# Reading a Helical Surface, One Variant at a Time

The surface covered by our binder ran across several helices and their connecting loops, a mix of oily, aromatic and charged side chains. It belonged to an HTH araC/xylS-type domain-containing protein from Blastocatellia bacterium AA13.

Here is the target sequence: MDHRIQRAVQFIEANYSKNISLHDLTKCANLSESHFLYLFKLEMKLSPAKYLKRSRIQKAAELLRSNEPVSIKEAMMSVGITDKSNFTRSFKAVFGVSPREYRAGIKEDQ

And here is the starting design, a 75-residue minibinder: NLFEELEKIVDKAFIIYRIVMEELKKMLSKSKSEEERKILLRIIEELRKVMVKLLRIEDRLDALENNEEEEEEEQ

Structure prediction before any mutation:
Amino acid sequence: MDHRIQRAVQFIEANYSKNISLHDLTKCANLSESHFLYLFKLEMKLSPAKYLKRSRIQKAAELLRSNEPVSIKEAMMSVGITDKSNFTRSFKAVFGVSPREYRAGIKEDQ
Amino acid sequence: NLFEELEKIVDKAFIIYRIVMEELKKMLSKSKSEEERKILLRIIEELRKVMVKLLRIEDRLDALENNEEEEEEEQ
Repeated sequence: MDHRIQRAVQFIEANYSKNISLHDLTKCANLSESHFLYLFKLEMKLSPAKYLKRSRIQKAAELLRSNEPVSIKEAMMSVGITDKSNFTRSFKAVFGVSPREYRAGIKEDQ
Repeated sequence: NLFEELEKIVDKAFIIYRIVMEELKKMLSKSKSEEERKILLRIIEELRKVMVKLLRIEDRLDALENNEEEEEEEQ
């Protein structure tokens, strides 16, 4: 992976719970917007905004199955997502089940 | 949904872009005509600009989708 894109990915992974602008990422990578968008697409196959959303959902899933007792609301808020409907839809898009179902285990025939 | 279809279109355009750019660069390296080289360089630059615009539009729409759901909270 190009080390400049790696820096942007690491920035997202360290700050996903906060607002991240495209400008924040291009500064971190030390690239023009044009070069950043091209290289990010080449390396990650996703837009930066979509990568951020996916990272947030994956981290929320980790919290839901951690040893630490966390509510669905706590997991959602801790990754920077404040709308429950948005969280539920995005979570289902990634994992195929609701956050509640994921935390309790995947149920078949639902 | 419409955002998923856009992603598929941009992904396909990106793949085709890279193939076409590789071919254009080969033509440039083989060209002995100054006039032909100028035309090829112009095409390469214009194609690059179009692809970057598509990637920027994709990112903005993905960002809007993220923020749209937050901004639709009316209060």

Two binder helices lay across the target. The first set F14, Y17 and R18 against the patch formed by the target's Y38, K41 and L42. The second ran from the target's E33 and S34, past L37, to A49, K50 and K53.

Every structure and outcome you will meet was computed, not measured, with binding judged by how a structure prediction model rated each interface. Each variant was made from the running best and compared with it, and every change was to the binder.

## 1. E7→Q, R18→V and R56→Q

We begin with E7→Q, R18→V and R56→Q, which together reduced predicted binding sharply. The model could not place this variant reliably. Previously, the binder's E7 and R56 had formed salt bridges with the target's K50 and E33, while R18 rested on the target's L42. Neutral glutamine cannot form such bridges, and valine has little reach. Any of these may have mattered, and the starting design stayed.

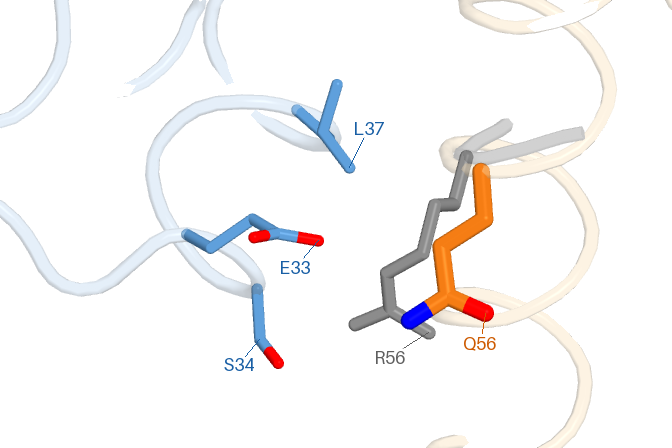
R56→Q near the target's E33, S34 and L37, with the variant laid onto the earlier pose; old side chains are gray, new ones orange and target residues blue. Only one of the repeated predictions is pictured each time, with dashes for its possible hydrogen bonds; the text counts only contacts that most of the models share.

## 2. E65→D

With E65→D, predicted binding improved. The glutamate, late in the second helix, had made no lasting contact with the target. With aspartate, which carries the same charge on a shorter arm, a backbone hydrogen bond to the target's N86 appeared. That added attachment plausibly explained the gain, and this variant became the running best.

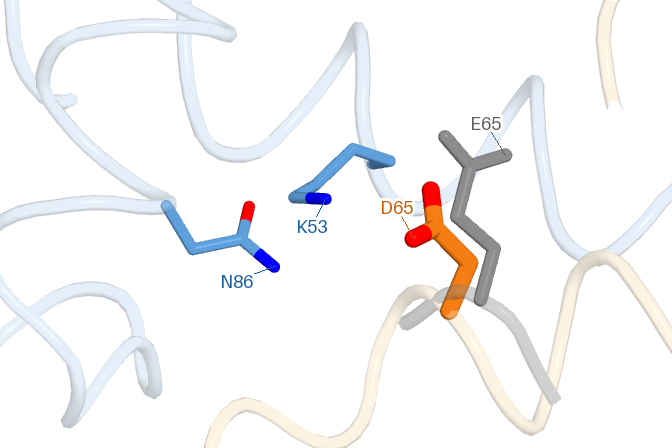
E65→D with the target's K53 and N86.

## 3. F14→W

Next came F14→W, and the modelled interaction got weaker. Tryptophan lay against the target's Y38, K41 and L42, just as phenylalanine had. Elsewhere, though, the binder's E7 no longer leaned on the target's K50, and R18 left the target's L42. In these surroundings, the larger ring may have nudged the first helix away. Phenylalanine stayed.

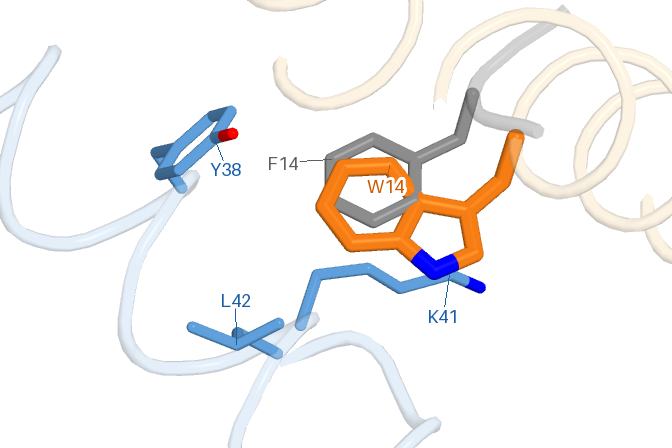
F14→W beside the target's Y38, K41 and L42.

## 4. D62→E

D62→E left predicted binding essentially unchanged. The longer acid remained against the target's A49 and K50, but traded a hydrogen bond to S47 for a salt bridge with K53. The binder's D65 also paired with that lysine, and D59 reached the target's L37. Gains and losses apparently balanced, and the change was not kept.

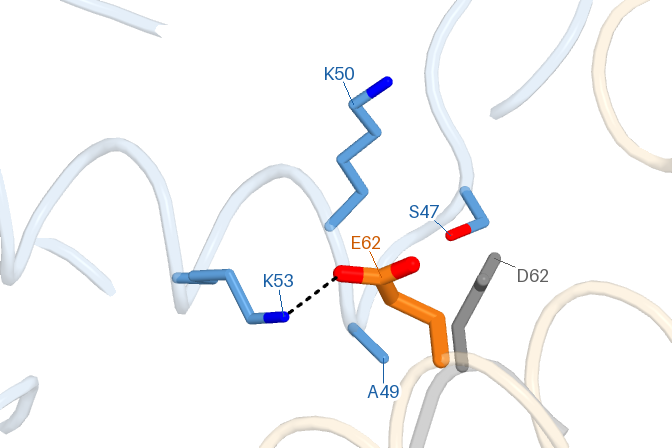
D62→E among the target's S47, A49, K50 and K53.

## 5. F14→Y, Y17→K and E68→H

The combination of F14→Y, Y17→K and E68→H ranked far lower, with no trustworthy arrangement of the complex. The first two changes brought a hydroxyl and a positive charge to the largely nonpolar patch around the target's Y38. The third replaced a loop glutamate that had touched the target's N86 and hydrogen-bonded to the backbone of D83. We could not separate their effects, and none was carried forward.

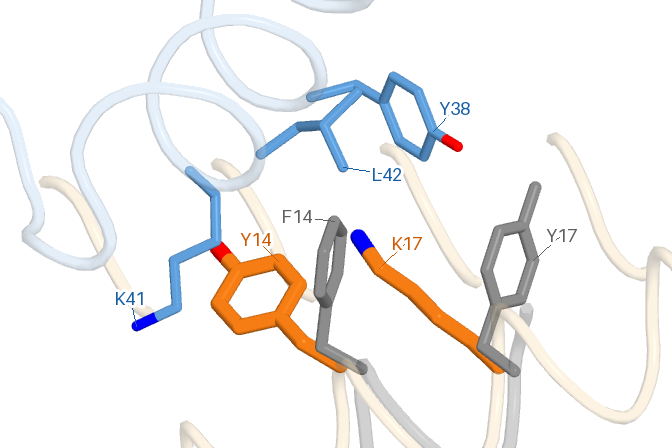
F14→Y and Y17→K near the target's Y38, K41 and L42, with the variant laid onto the earlier pose.

## 6. V20→I

For V20→I, the predicted effect was negative. Neither side chain at this first-helix position kept in touch with the target, so the contacts offered no explanation. The extra carbon might have disturbed the binder's own packing, but that was only a guess. Valine remained.

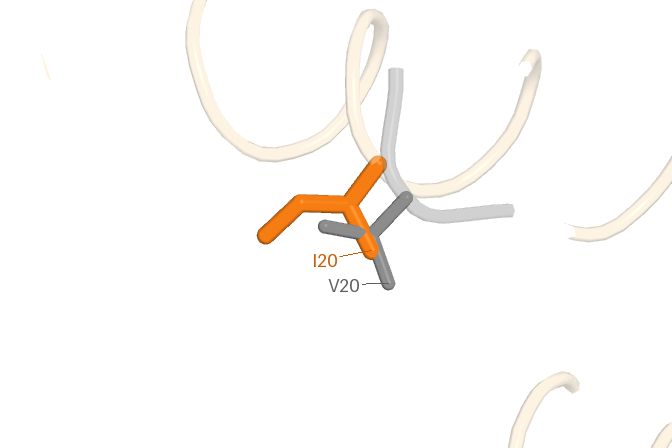
V20→I, with no target residue close enough to draw.

## 7. E7→D, N66→D and E68→G

Taken together, E7→D, N66→D and E68→G ranked about level with the running best. The binder's D7 still paired with the target's K50, though without lying against it. D66 lost the hydrogen bond to the backbone of the target's A49, but gained a salt bridge with the target's own R56 and a backbone hydrogen bond to N86. Glycine gave up both the bond to the target's D83 and an awkward meeting of negative charges there. These trades may have cancelled, and the running best stood.

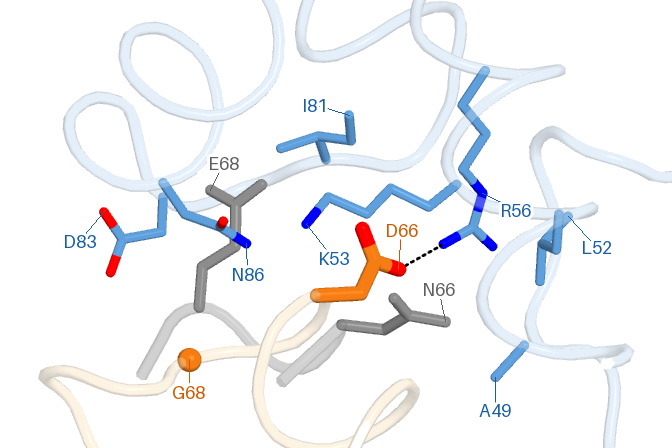
N66→D and E68→G with target residues including A49, K53, R56, D83 and N86.

## 8. V52→L, D62→Q and E68→Q

V52→L, D62→Q and E68→Q made little difference to predicted binding. The larger leucine reached the target's Y38 as well as S34, while the binder's L55 picked up Y38 and D59 picked up L37. Meanwhile, Q62 held the hydrogen bond to the target's S47 but left A49 and K50, and Q68 had no persistent partner. Extra packing in one place perhaps offset losses in another. The set was not kept.

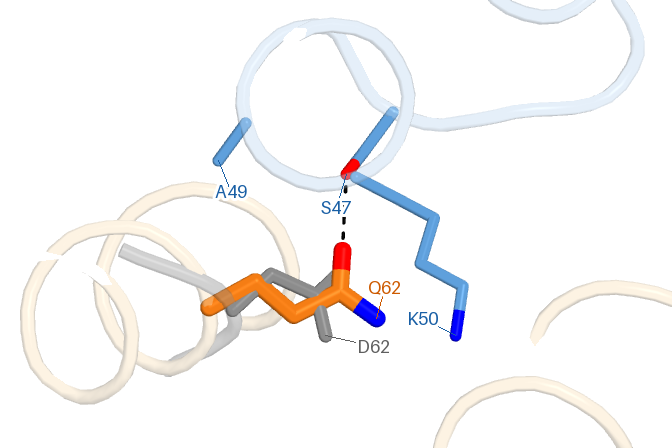
D62→Q beside the target's S47, A49 and K50.

## 9. Y17→H, R18→M and D62→Q

The modelled interaction got stronger with Y17→H, R18→M and D62→Q. Histidine stayed against the target's Y38 and added a hydrogen bond to it. Methionine offered the target's L42 an uncharged, oily partner, while Q62 sat on A49 and K50 without bonding to S47.

Notice that the binder's R48, V52 and L55 also came into contact with the target's Y38. A closer fit around that ring was a plausible reason for the gain, although no single change could claim it. All three entered the running best.

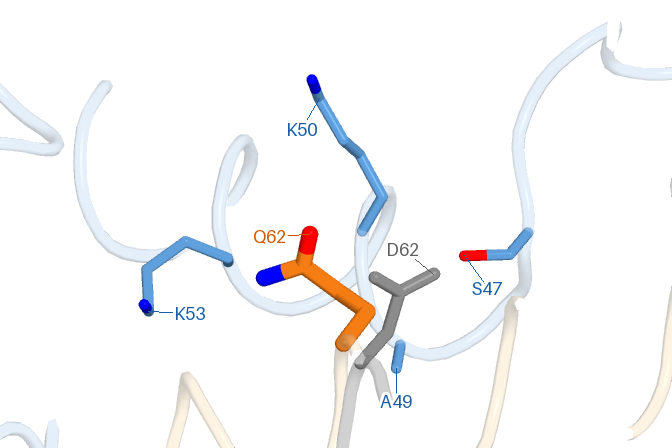
D62→Q with the target's S47, A49, K50 and K53.

## 10. E7→D, F14→W and R48→Q

E7→D, F14→W and R48→Q, made together, were expected to hurt binding. W14 covered the same target residues as phenylalanine, and Q48 still met the target's Y38. The shorter D7 retained its salt bridge with the target's K50 but lost the side-by-side packing. That loss or the bulkier ring might have contributed, and the running best was retained.

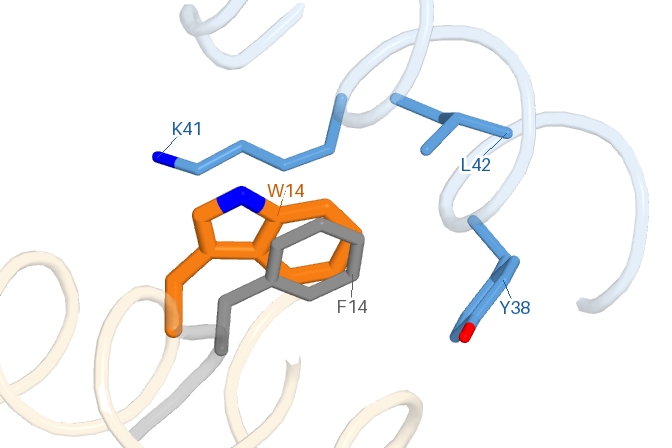
F14→W against the target's Y38, K41 and L42.

## 11. N66→D

On its own, N66→D reduced predicted binding. Asparagine had hydrogen-bonded to the target's K53 and to the backbone of A49. Aspartate made a salt bridge with K53 and a hydrogen bond to N86, but let go of A49. An amide can donate a hydrogen bond, which a charged carboxylate cannot, so that backbone link may have been worth more than the new charge pair. Variant 7 had absorbed the same loss, but with other contacts and accompanying changes. N66 stayed.

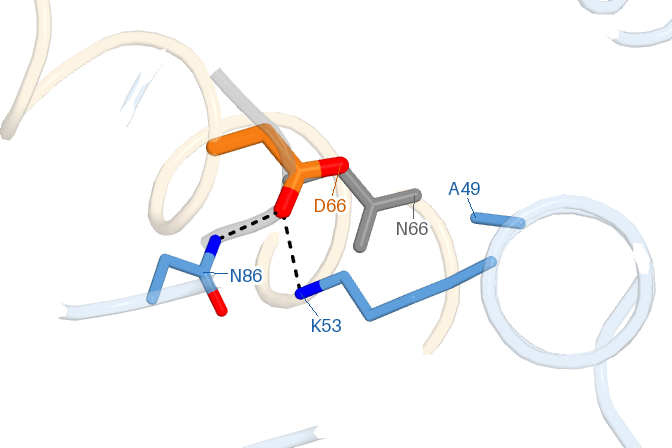
N66→D among the target's A49, K53 and N86.

## 12. L55→S, D59→S and Q62→E

With L55→S, D59→S and Q62→E, the predicted effect was strongly negative, and the binder's position became uncertain. L55 had nestled among the target's L37, Y38 and K41. D59 had touched L37 and P48 and hydrogen-bonded to the backbone of A49. Small, polar serines would struggle to fill those spaces. Since glutamate at 62 had been tolerated earlier, they were the likelier culprits, though neither was tested alone. All three changes were dropped.

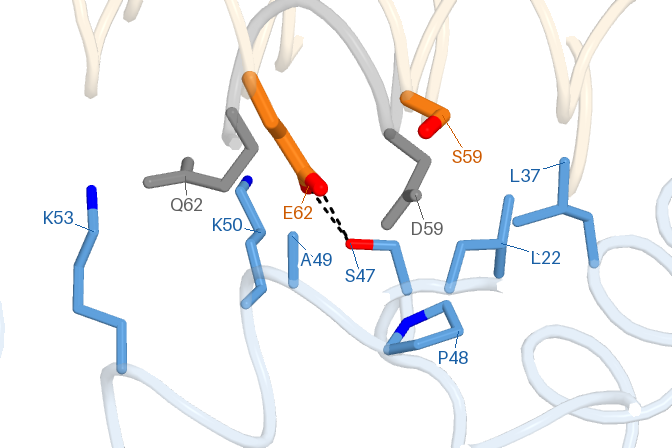
Q62→E and D59→S near the target's L37, S47, P48, A49 and K50, with the variant laid onto the earlier pose.

## 13. M18→I, E69→S and E71→Q

Predicted binding held roughly steady after M18→I, E69→S and E71→Q. Isoleucine only grazed the target's Y38 and L42, where methionine had rested on L42. In the binder's tail, E69 had merely brushed the target's D83, and neither replacement found a regular partner, so little seemed to be at stake there. We continued with the same running best.

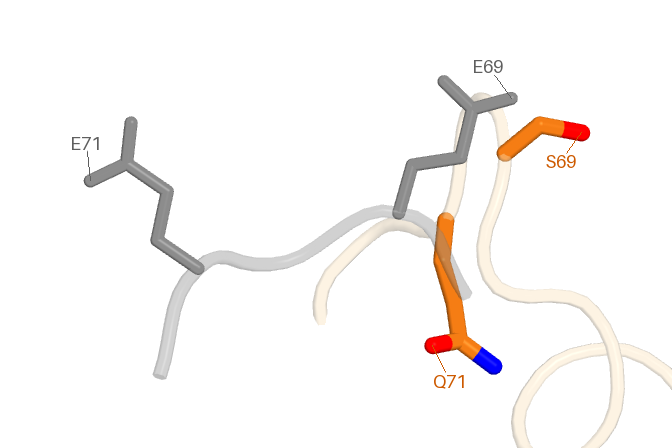
E69→S and E71→Q, with the old binder laid onto the new pose and no target residue near enough to draw.

## 14. R48→Q

R48→Q alone ranked about the same as the running best. Arginine had lain along the target's Y38, and glutamine touched it only lightly. This suggested that neither the positive charge nor the long reach was essential at this spot on the second helix. The change was not adopted here.

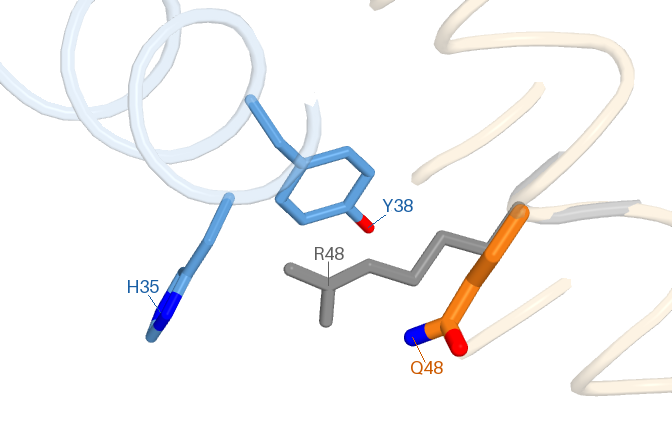
R48→Q near the target's H35 and Y38.

## 15. E4→D, N66→D and E72→L

After E4→D, N66→D and E72→L, the modelled interaction became much weaker. D66 again paired with the target's K53 and linked to N86 while losing the A49 backbone bond. Binder position 4 merely shifted a faint contact from the target's A93 to K50, and position 72 stayed clear. The direction matched N66→D alone, but the contacts did not account for the size of the drop. Nothing was kept.

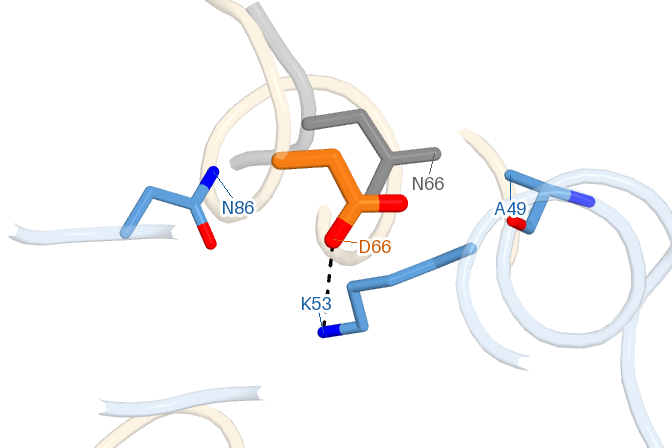
N66→D with the target's A49, K53 and N86.

## 16. M18→I

By itself, M18→I had a neutral predicted effect. As in variant 13, the shorter, branched side chain just skimmed the target's Y38 and L42. Close packing on L42 from this position therefore appeared dispensable, at least with another nonpolar residue in place. Methionine stayed.

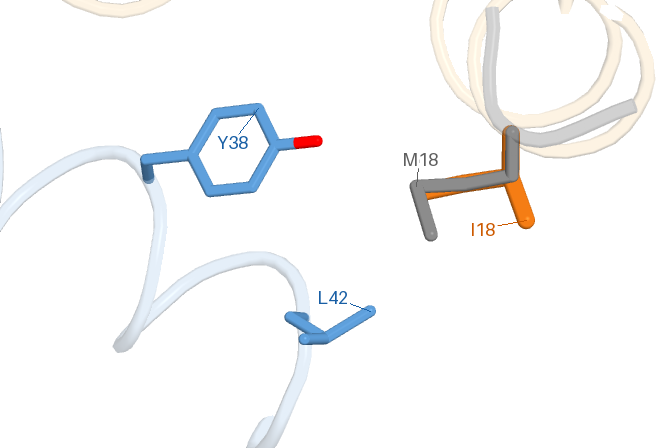
M18→I beside the target's Y38 and L42.

## 17. F14→W, I15→A and R48→Q

Predicted binding improved with F14→W, I15→A and R48→Q. W14 lay on the target's Y38, K41 and L42, Q48 rested against Y38, and position 15 had no sustained target contact before or after.

Compare variant 10, which ranked lower with the same tryptophan and glutamine but carried D7 and I15. Perhaps a small alanine next door let the large ring settle, with E7 still at full length. The contacts could not confirm this, so the credit went to the combination, which became the running best.

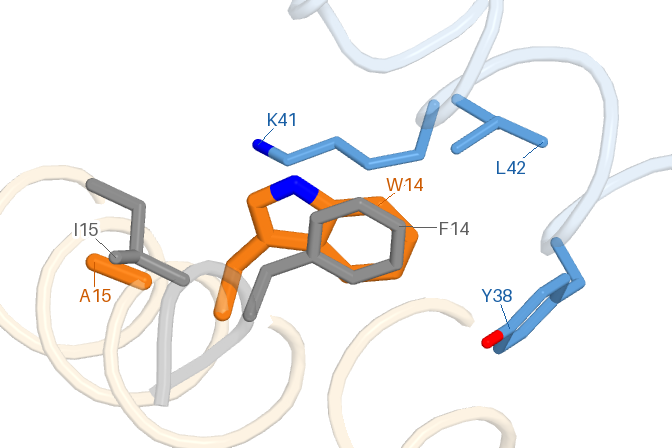
F14→W and I15→A with the target's Y38, K41 and L42.

## What this target wanted

Variant 17 was the best design overall, ranking far higher than the start with a confidently predicted interface. It carried F14→W, I15→A, Y17→H, R18→M, R48→Q, D62→Q and E65→D.

Here is its sequence: NLFEELEKIVDKAWAIHMIVMEELKKMLSKSKSEEERKILLRIIEELQKVMVKLLRIEDRLQALDNNEEEEEEEQ

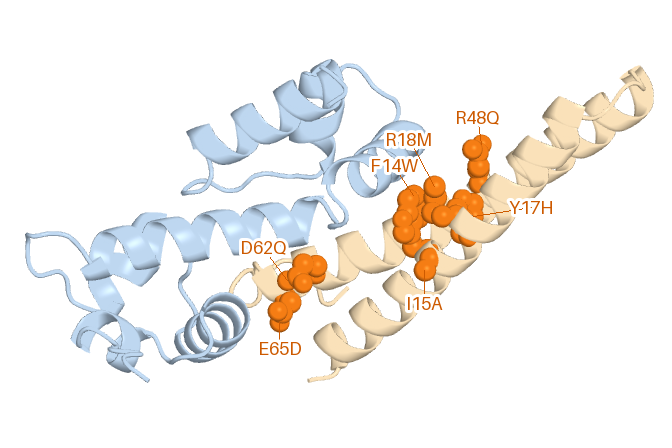
The whole final complex, with the target pale blue, the binder pale orange and side chains that differ from the start as orange spheres.

So what did the predictions favor? At the centre, they favored covering the target's L37, Y38, K41 and L42. The binder used an aromatic ring at 14, a hydrogen-bonding histidine at 17 and nonpolar side chains at 18, 52 and 55. Tryptophan at 14 came out ahead only alongside A15 and Q48.

Around that centre, the favored design matched charges. The binder's E7 paired with the target's K50, D11 and E58 with K41, and R56 with E33, though none of these bridges was tested alone. D59 and N66 held the backbone of the target's A49, while the short acid D65 reached N86 and, in the final design, R89. Binder positions 48 and 62 accepted either charged or neutral polar residues.

The predictions argued against aspartate at 66, isoleucine at 20 and tryptophan at 14 as a lone change. They also disfavored, with blame shared among simultaneous changes, neutralizing the binder's E7 and R56, putting tyrosine and lysine at 14 and 17, and shrinking L55 and D59 to serine.